# Point mutations in an antibody Fv against a helix-turn-helix DNA binding domain protein

The target was a small helix-turn-helix DNA binding domain protein. The site addressed by the antibody Fv consisted of a helical surface rich in aromatic and aliphatic side chains, bordered by loops that offered further aromatic rings and exposed backbone.

Target sequence: MTTIAARPLNVIANEIKRDWAKPFYGAAPYLDAMAALGDIDERYGCYSAEFIVLGFLANSGSWRGQVARRIKKELTDILG

Starting Fv: VH: EVTLKESGPALVKPTQTLTLTCTFSGFSLSTPGVIVGWIRQPPGKALEWLANIFFFDEKRYNPSLKNRLTISKDTSKNQVVLTMTNMDPVDTATYYCARNQEGIFYVWGQGTMVTVSS VL: DIQMTQSPSSLSASVGDRVTITCLASEDIDDYLAWYQQKPGKAPKLLIYAADTLQSGVPSRFSGSGSGTDYTLTISSLQPEDFATYYCQQFDSLPSTFGGGTKVEIK

Structure prediction before any mutation:
């Protein structure tokens, strides 16, 4: 049985920053927090990485394109 | 149904501090990604953004007013509080709280009129 | 800070007229623009977001267009309930800023 490990959140966040050059300002704090996280089981202060990713997705509607669709699916898959 | 309601004094004297409370019904401030903002509108004039507070307590203020504004939240009471120091007659306005989603103010409170005079 | 210049500041129109309101941003806002309707004594109501997307429940006679720095709200056939003040808002960057408003009055 083969399990594909999720990419670290900070790696994903760096790719987002390269593709979304001028992020919506409401997404930027969540994106910065993701850049400080590795595993979805980690915490950002008193908040779970899950809540940080959910916060990013809730503020990412204006981020569009093929990379955006792929990464939003990747993040959704990580959340389960 | 999601509703917001502003509360606070209708009349404030110059130099006093204004405290406004926004109380939410129909959703929780603990919801991931929630952003709440305050906007004011002087009588007969345009809307002016004051402050936003994000889910994890990040706060942003209008730079022209940032030394006078403090925004906070109390998730246990489902409330957001705005404090504005050193009030002046030019600050007379209707003050709104609103739920921000993706940068837009999606749901607004009814507003509360604050008059600043002697 | 991004300034929003809204024009005209007021206009008079008859029921059935096509009404056009414009907002000019001081710099490219990449379609991060919303339109609000406000009736006297009421809070603003969201009409359009992301420059051209109608909010749920908003009549199809409202439409938004534009890009970059130039944005337009159009009411294709003005109805009696449309007499109100309209505001644009940029949400590309903080401070979020609003246009000065356009009052649409009955002719």
């Amino acid at each position: 049985m083969t399990t594909i490990a999720a990419r670290p959140l900070n790696v994903i966040a760096n790719e987002i920053k390269r593709d979304w050059a001028k992020p919506f300002y409401g997404a930027a704090p969540y994106l910065d927090a993701m850049a400080a996280l590795g595993d979805i089981d980690e915490r950002y202060g008193c908040y779970s990485a899950e809540f940080i990713v959910l916060g990013f997705l809730a503020n990412s509607g204006s981020w569009r394109g093929q990379v955006a669709r792929r990464i939003k699916k990747e993040l959704t898959d990580i959340l389960g | 149904e999601v509703t917001l309601k502003e509360s606070g004094p209708a009349l404030v004297k110059p130099t006093q501090t204004l405290t406004l409370t926004c109380t939410f019904s129909g959703f929780s401030l603990s919801t991931p990604g929630v952003i709440v903002g305050w906007i004011r509108q002087p009588p007969g004039k345009a809307l002016e953004w004051l402050a936003n507070i994000f889910f994890f307590d990040e706060k942003r203020y209008n730079p022209s007013l940032k030394n006078r504004l403090t925004i906070s939240k109390d998730t246990s009471k489902n409330q957001v509080v705005l404090t504005m120091t050193n009030m002046d007659p030019v600050d007379t306005a209707t003050y709104y709280c609103a739920r921000n989603q993706e940068g837009i103010f999606y749901v607004w409170g009814q507003g509360t009129m604050v008059t600043v005079s002697s | 800070d991004i300034q929003m210049t809204q024009s005209p500041s007021s206009l008079s129109a008859s029921v059935g007229d096509r009404v056009t309101i414009t907002c000019l941003a001081s710099e490219d806002i990449d379609d991060y623009l919303a339109w609000y309707q406000q009736k006297p004594g009421k809070a603003p109501k969201l009409l359009i977001y992301a420059a051209d997307t109608l909010q749920s429940g908003v009549p199809s006679r409202f439409s938004g267009s534009g890009s970059g720095t130039d944005y337009t709200l159009t009411i294709s056939s003005l109805q009696p309930e449309d007499f109100a003040t309209y505001y644009c808002q940029q949400f590309d960057s903080l401070p979020s800023t609003f246009g000065g408003g356009t009052k649409v009055e009955i002719k």

Residues are numbered sequentially along each chain, and antibody residues are marked heavy or light. All structures and outcomes described here were computed, and none rests on a binding measurement.

In the starting model, heavy P32, F55 and F56 covered a hydrophobic patch formed by target P29, Y30, Y47, F51, I52 and L54. Heavy F54 and light Y32, F91 and L94 gathered around target F24 and Y25, while heavy G33 and E102 hydrogen-bonded to target N59 and G61, respectively. Each mutant was compared with the parent sequence, meaning the best design at that point.

## Heavy E102L

Computed binding went down with heavy E102L. The CDR-H3 glutamate had rested against target N59 and G61 and hydrogen-bonded to the G61 backbone. Leucine could not be placed reliably, but its side chain cannot form that bond, a plausible reason for the decline.

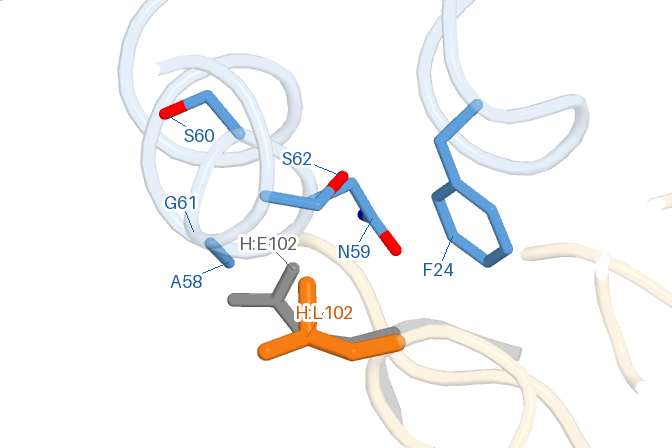
Heavy E102L near target N59, S60 and G61, with the old side chain in gray, the new one in orange and target residues in blue. Here and below, any dashes link polar atoms that lie close in one sampled model; the text goes by what most predictions agree on, which may be fewer bonds.

## Light D92K

The charge reversal light D92K left computed binding about the same. The CDR-L3 aspartate had formed a salt bridge with target K22, whereas lysine only grazed target Y25, and light F91 lost its contact with target F24. The salt bridge appeared dispensable.

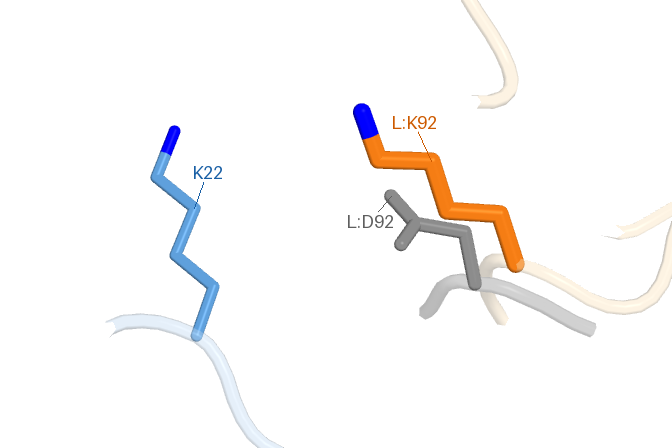
Light D92K beside target K22.

## Heavy P32L

Heavy P32L lowered computed binding. The CDR-H1 proline had lain against target F51 and L54, and the position of the leucine was uncertain. Proline restricts the backbone, so its removal may have disturbed the loop as well as the packing.

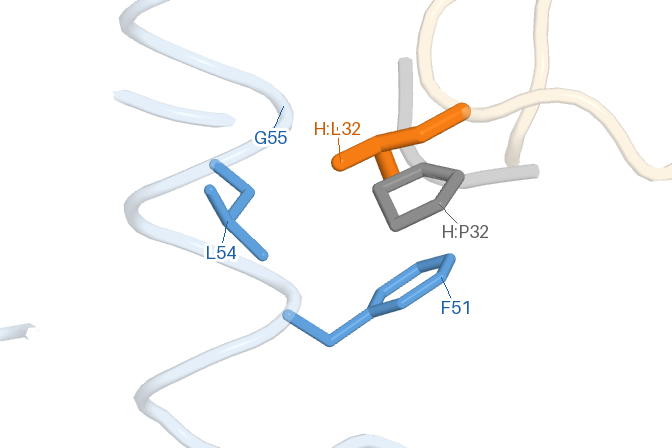
Heavy P32L with target F51, L54 and G55.

## Heavy S30I

With heavy S30I, computed binding held steady. Both side chains only brushed target F51 from CDR-H1, so the added hydrophobic bulk found little to cover. Light F91 and D92 lost their packing against target F24 and K22, respectively, without evident cost.

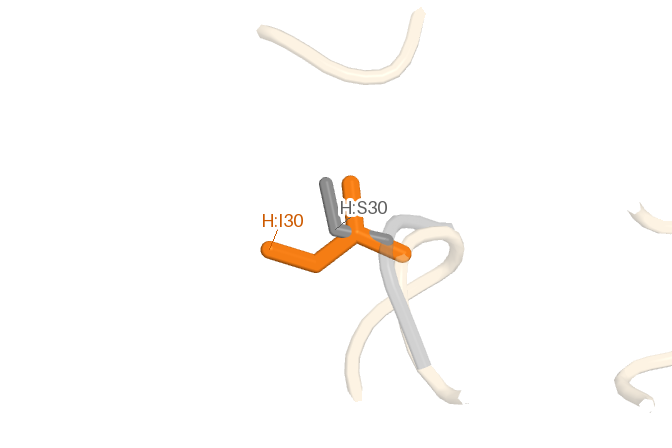
Heavy S30I, with no target residue close enough to be drawn.

## Heavy D57S

Heavy D57S made no appreciable difference to computed binding. Neither residue kept a stable contact with the target, suggesting that this CDR-H2 charge contributed little.

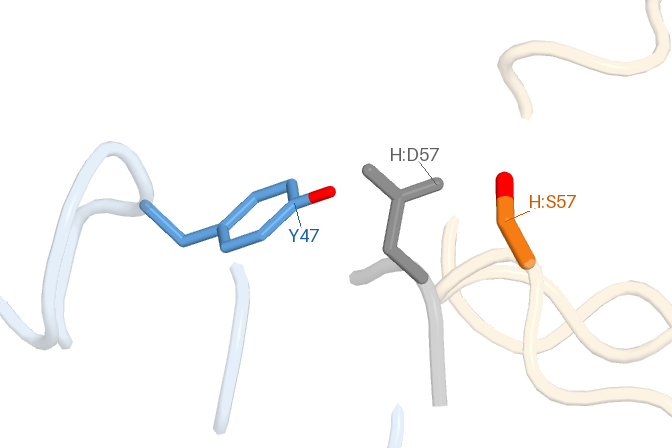
Heavy D57S near target Y47.

## Light S93I

Computed binding stayed level after light S93I. This CDR-L3 position traded a marginal contact with target Y25 for one with target K22. Light F91 and D92 again lost their packing, which was again tolerated.

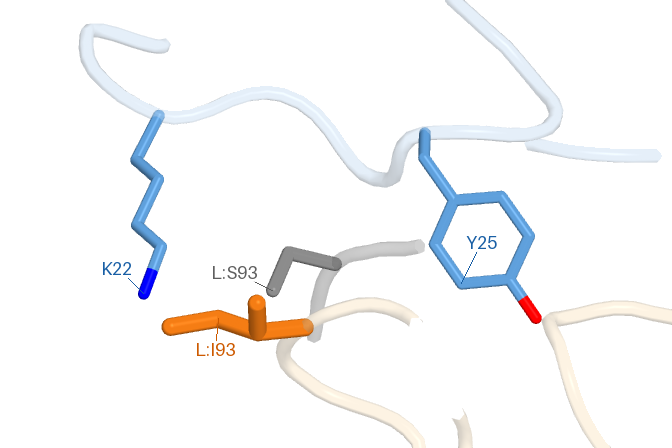
Light S93I with target K22 and Y25.

## Heavy E102D

Computed binding went up with heavy E102D, and this mutant became the parent sequence. Aspartate kept the contact with target N59 and hydrogen-bonded to the backbone of both S60 and G61, where glutamate had bonded only to G61. With the same charge and one methylene fewer, it probably held its carboxylate at a better distance from the target loop.

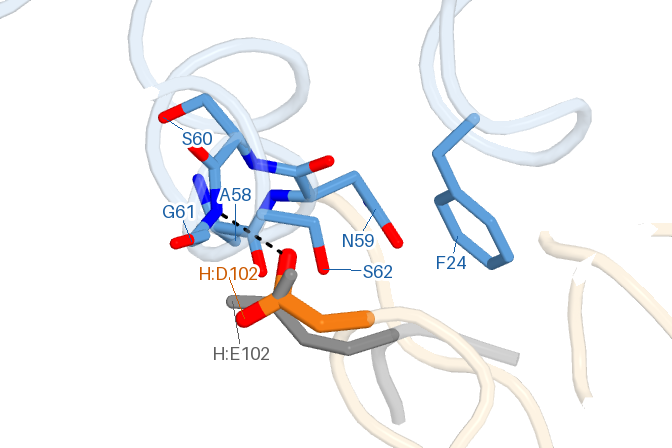
Heavy E102D beside target N59, S60 and G61.

## Heavy F55A

Truncation by heavy F55A left computed binding essentially unchanged. The CDR-H2 ring had touched target Y47 and F51, whereas alanine reached only F51. Heavy F54 also lost contact with target Y25, while heavy Q101 gained a hydrogen bond to the target A58 backbone. Either that bond compensated or the ring had contributed little.

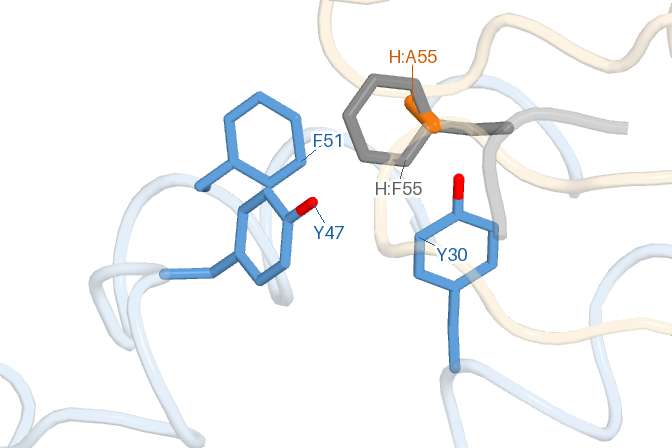
Heavy F55A with target Y30, Y47 and F51.

## Heavy E58K

Heavy E58K matched the parent sequence in computed binding. Either charge made only glancing contact with target P29 from CDR-H2. Heavy Q101 gained the bond to target A58, and light Y32 lost its packing and hydrogen bond with target F24, changes that may have offset each other.

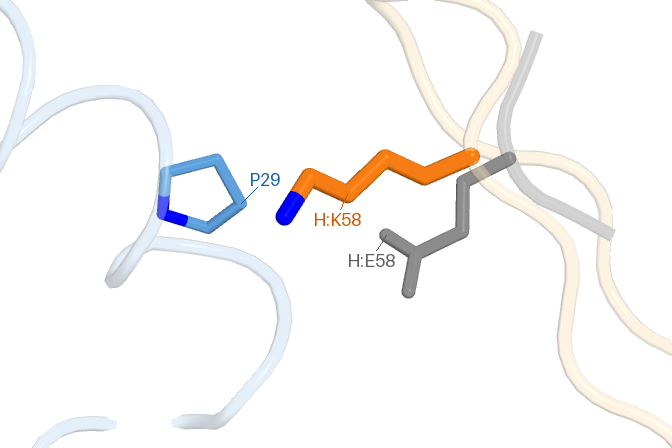
Heavy E58K near target P29.

## Light F91Q

Computed binding scarcely moved with light F91Q. The CDR-L3 phenylalanine had packed against target F24, whereas glutamine only skimmed F24 and Y25. Light Y32 also lost its bond to the target F24 backbone. Neither interaction seemed essential.

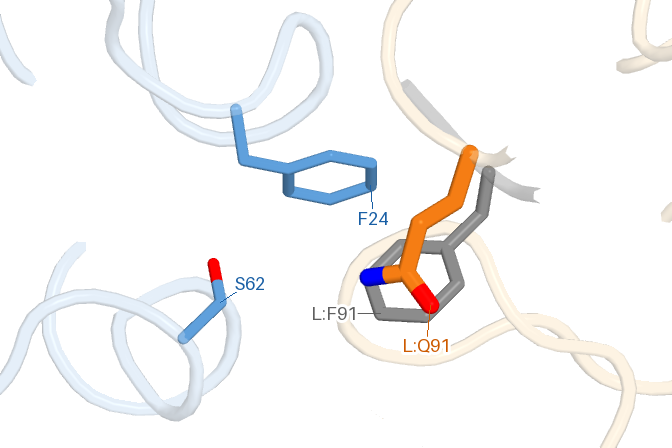
Light F91Q with target F24 and S62.

## Heavy S30I with heavy D102

Repeated in the parent sequence carrying heavy D102, heavy S30I again left computed binding level. Isoleucine, like serine, remained at the fringe of target F51.

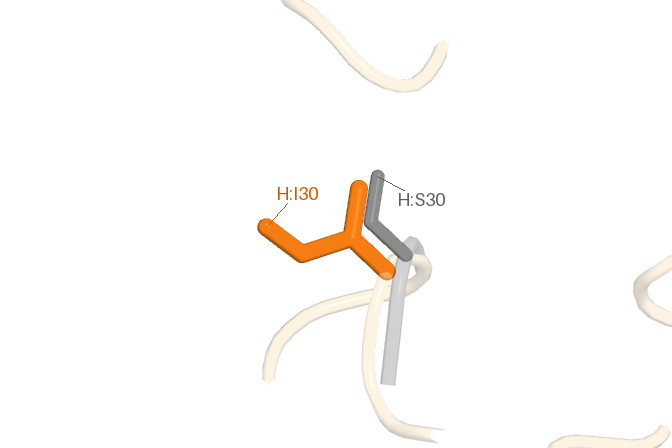
Heavy S30I, with no target residue within drawing distance.

## Heavy P32L with heavy D102

In the same background, heavy P32L sent computed binding down. Leucine retained contact with target L54 but not F51, and the neighbouring heavy G33 backbone lost its hydrogen bonds to target Y30 and N59. This supported the inference that proline shaped CDR-H1 for both packing and backbone bonding.

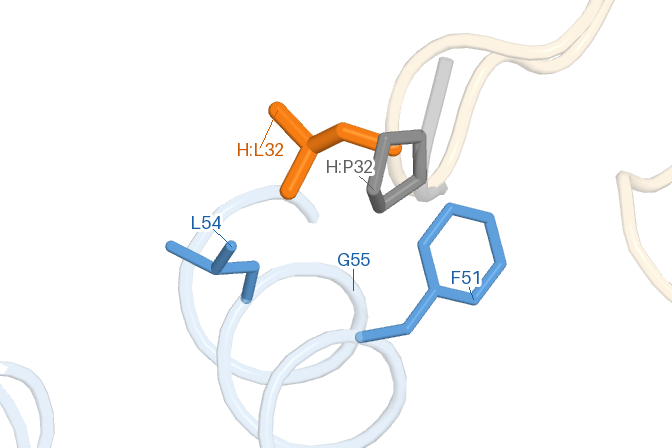
Heavy P32L beside target F51, L54 and G55.

## Heavy D102S

Heavy D102S gave about the same computed binding, so aspartate was retained. Serine stayed against target N59 and bonded to the backbone of A58, N59 and G61 instead of S60 and G61. Light D31 also gained a salt bridge with target R64. A small hydroxyl side chain could apparently stand in for the carboxylate.

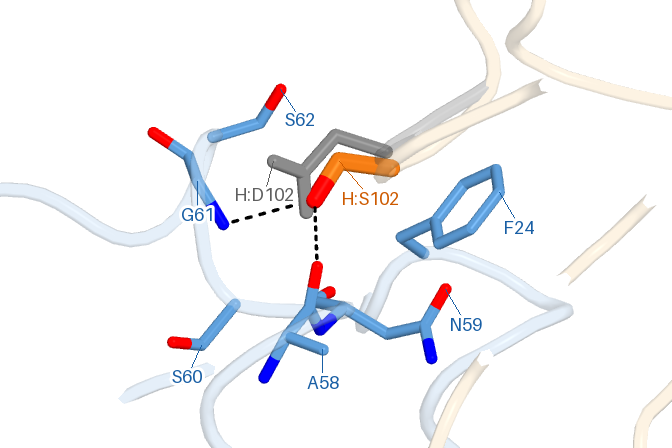
Heavy D102S with target A58, N59, S60 and G61.

## Light D92N

No clear shift in computed binding followed light D92N. A hydrogen bond replaced the salt bridge to target K22, which paired with light D30 instead. As with light D92K, a negative charge at this position appeared unnecessary.

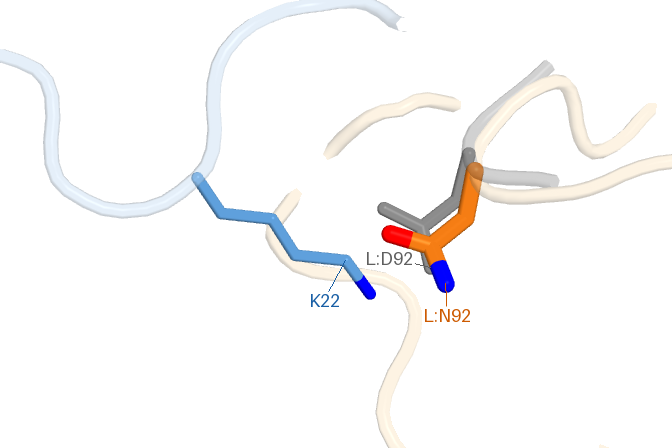
Light D92N beside target K22.

## Heavy F54L

Heavy F54L raised computed binding and joined heavy E102D in the parent sequence. Leucine preserved the CDR-H2 packing against target Y25, and heavy N52 gained a hydrogen bond to that tyrosine. The smaller side chain may have made room for this bond. The improvement came although light Y32 lost hydrogen bonds to target W20 and the backbone of K22 and F24.

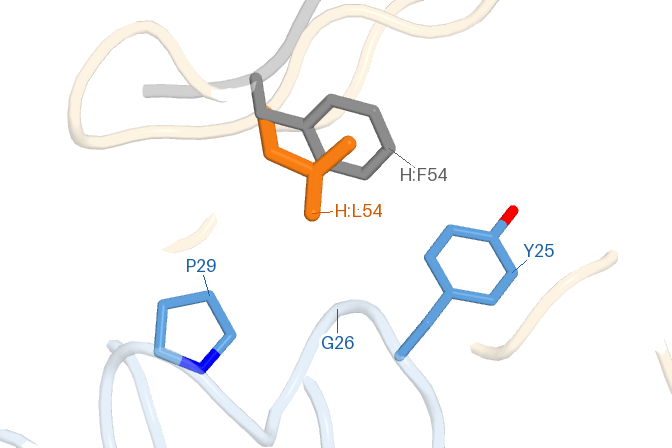
Heavy F54L with target Y25, G26 and P29.

## Heavy F55I

With heavy F55I, computed binding went up, and the mutation was carried forward. Isoleucine kept the contacts with target Y47 and F51 and added P29 and Y30. Heavy F56 exchanged target Y30 for A33 and Y44, while heavy D102 lost its packing against target G61. Since alanine had only equalled phenylalanine in an earlier parent sequence, the gain probably reflected the fit of a branched side chain more than simple removal of the ring.

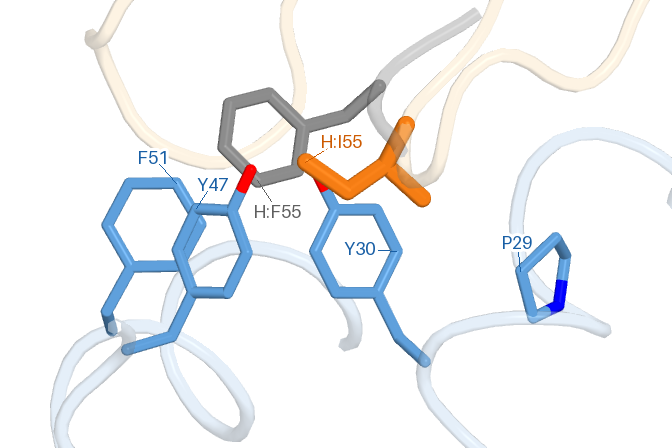
Heavy F55I among target P29, Y30, Y47 and F51.

## Heavy D102T

Computed binding went down with heavy D102T, and the parent sequence was kept. Threonine lay against target N59 and G61 but lacked aspartate's bonds to the S60 and G61 backbone. Its extra methyl group may have kept the hydroxyl from bonding as serine's had. Heavy R60 also lost contact with target Y25. New contacts from heavy I35, light A50 and light D92 to target G26, R64 and K22, respectively, did not make up the difference.

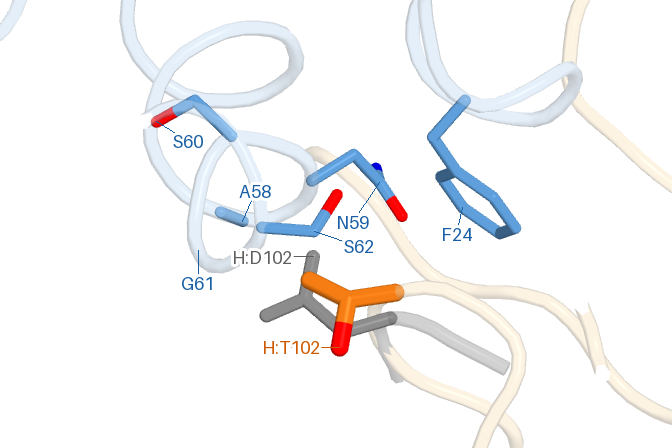
Heavy D102T beside target N59, S60 and G61.

## The resulting design

The best design was heavy F54L/F55I/E102D with an unchanged light chain. Its computed binding was far above that of the start, and its interface was predicted with confidence.

Final Fv: VH: EVTLKESGPALVKPTQTLTLTCTFSGFSLSTPGVIVGWIRQPPGKALEWLANILIFDEKRYNPSLKNRLTISKDTSKNQVVLTMTNMDPVDTATYYCARNQDGIFYVWGQGTMVTVSS VL: DIQMTQSPSSLSASVGDRVTITCLASEDIDDYLAWYQQKPGKAPKLLIYAADTLQSGVPSRFSGSGSGTDYTLTISSLQPEDFATYYCQQFDSLPSTFGGGTKVEIK

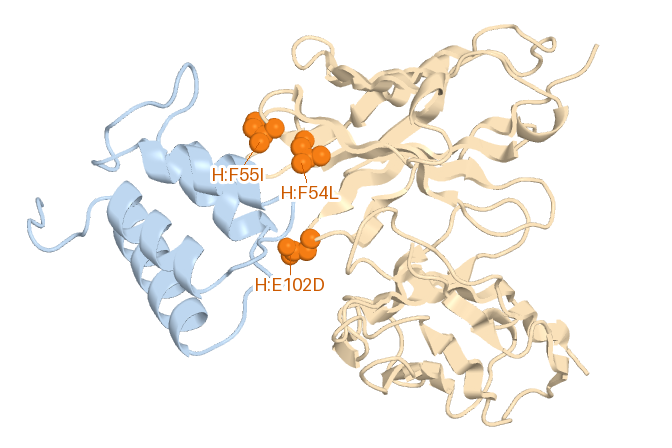
The whole complex, with the target in pale blue, the Fv in pale orange and the side chains of heavy F54L/F55I/E102D as orange spheres.

## What the predictions favored

On the target's hydrophobic patch, the predictions favored close fit over bulk. Heavy I55 spanned target P29, Y30, Y47 and F51, alongside heavy F56, which made broad contact but was never varied. Heavy P32 covered target F51 and L54 and appeared to position heavy G33 for backbone hydrogen bonding. At target Y25, leucine was preferred to phenylalanine at heavy position 54, with heavy N52 as a polar partner.

The target backbone from A58 to G61 was best served by a short hydrogen-bonding side chain at heavy position 102, either aspartate or serine. The substitutions to avoid were leucine or threonine there, and leucine in place of heavy P32. Charge changes and added hydrophobic bulk at the rim, like all the light-chain mutations tested, brought no predicted benefit.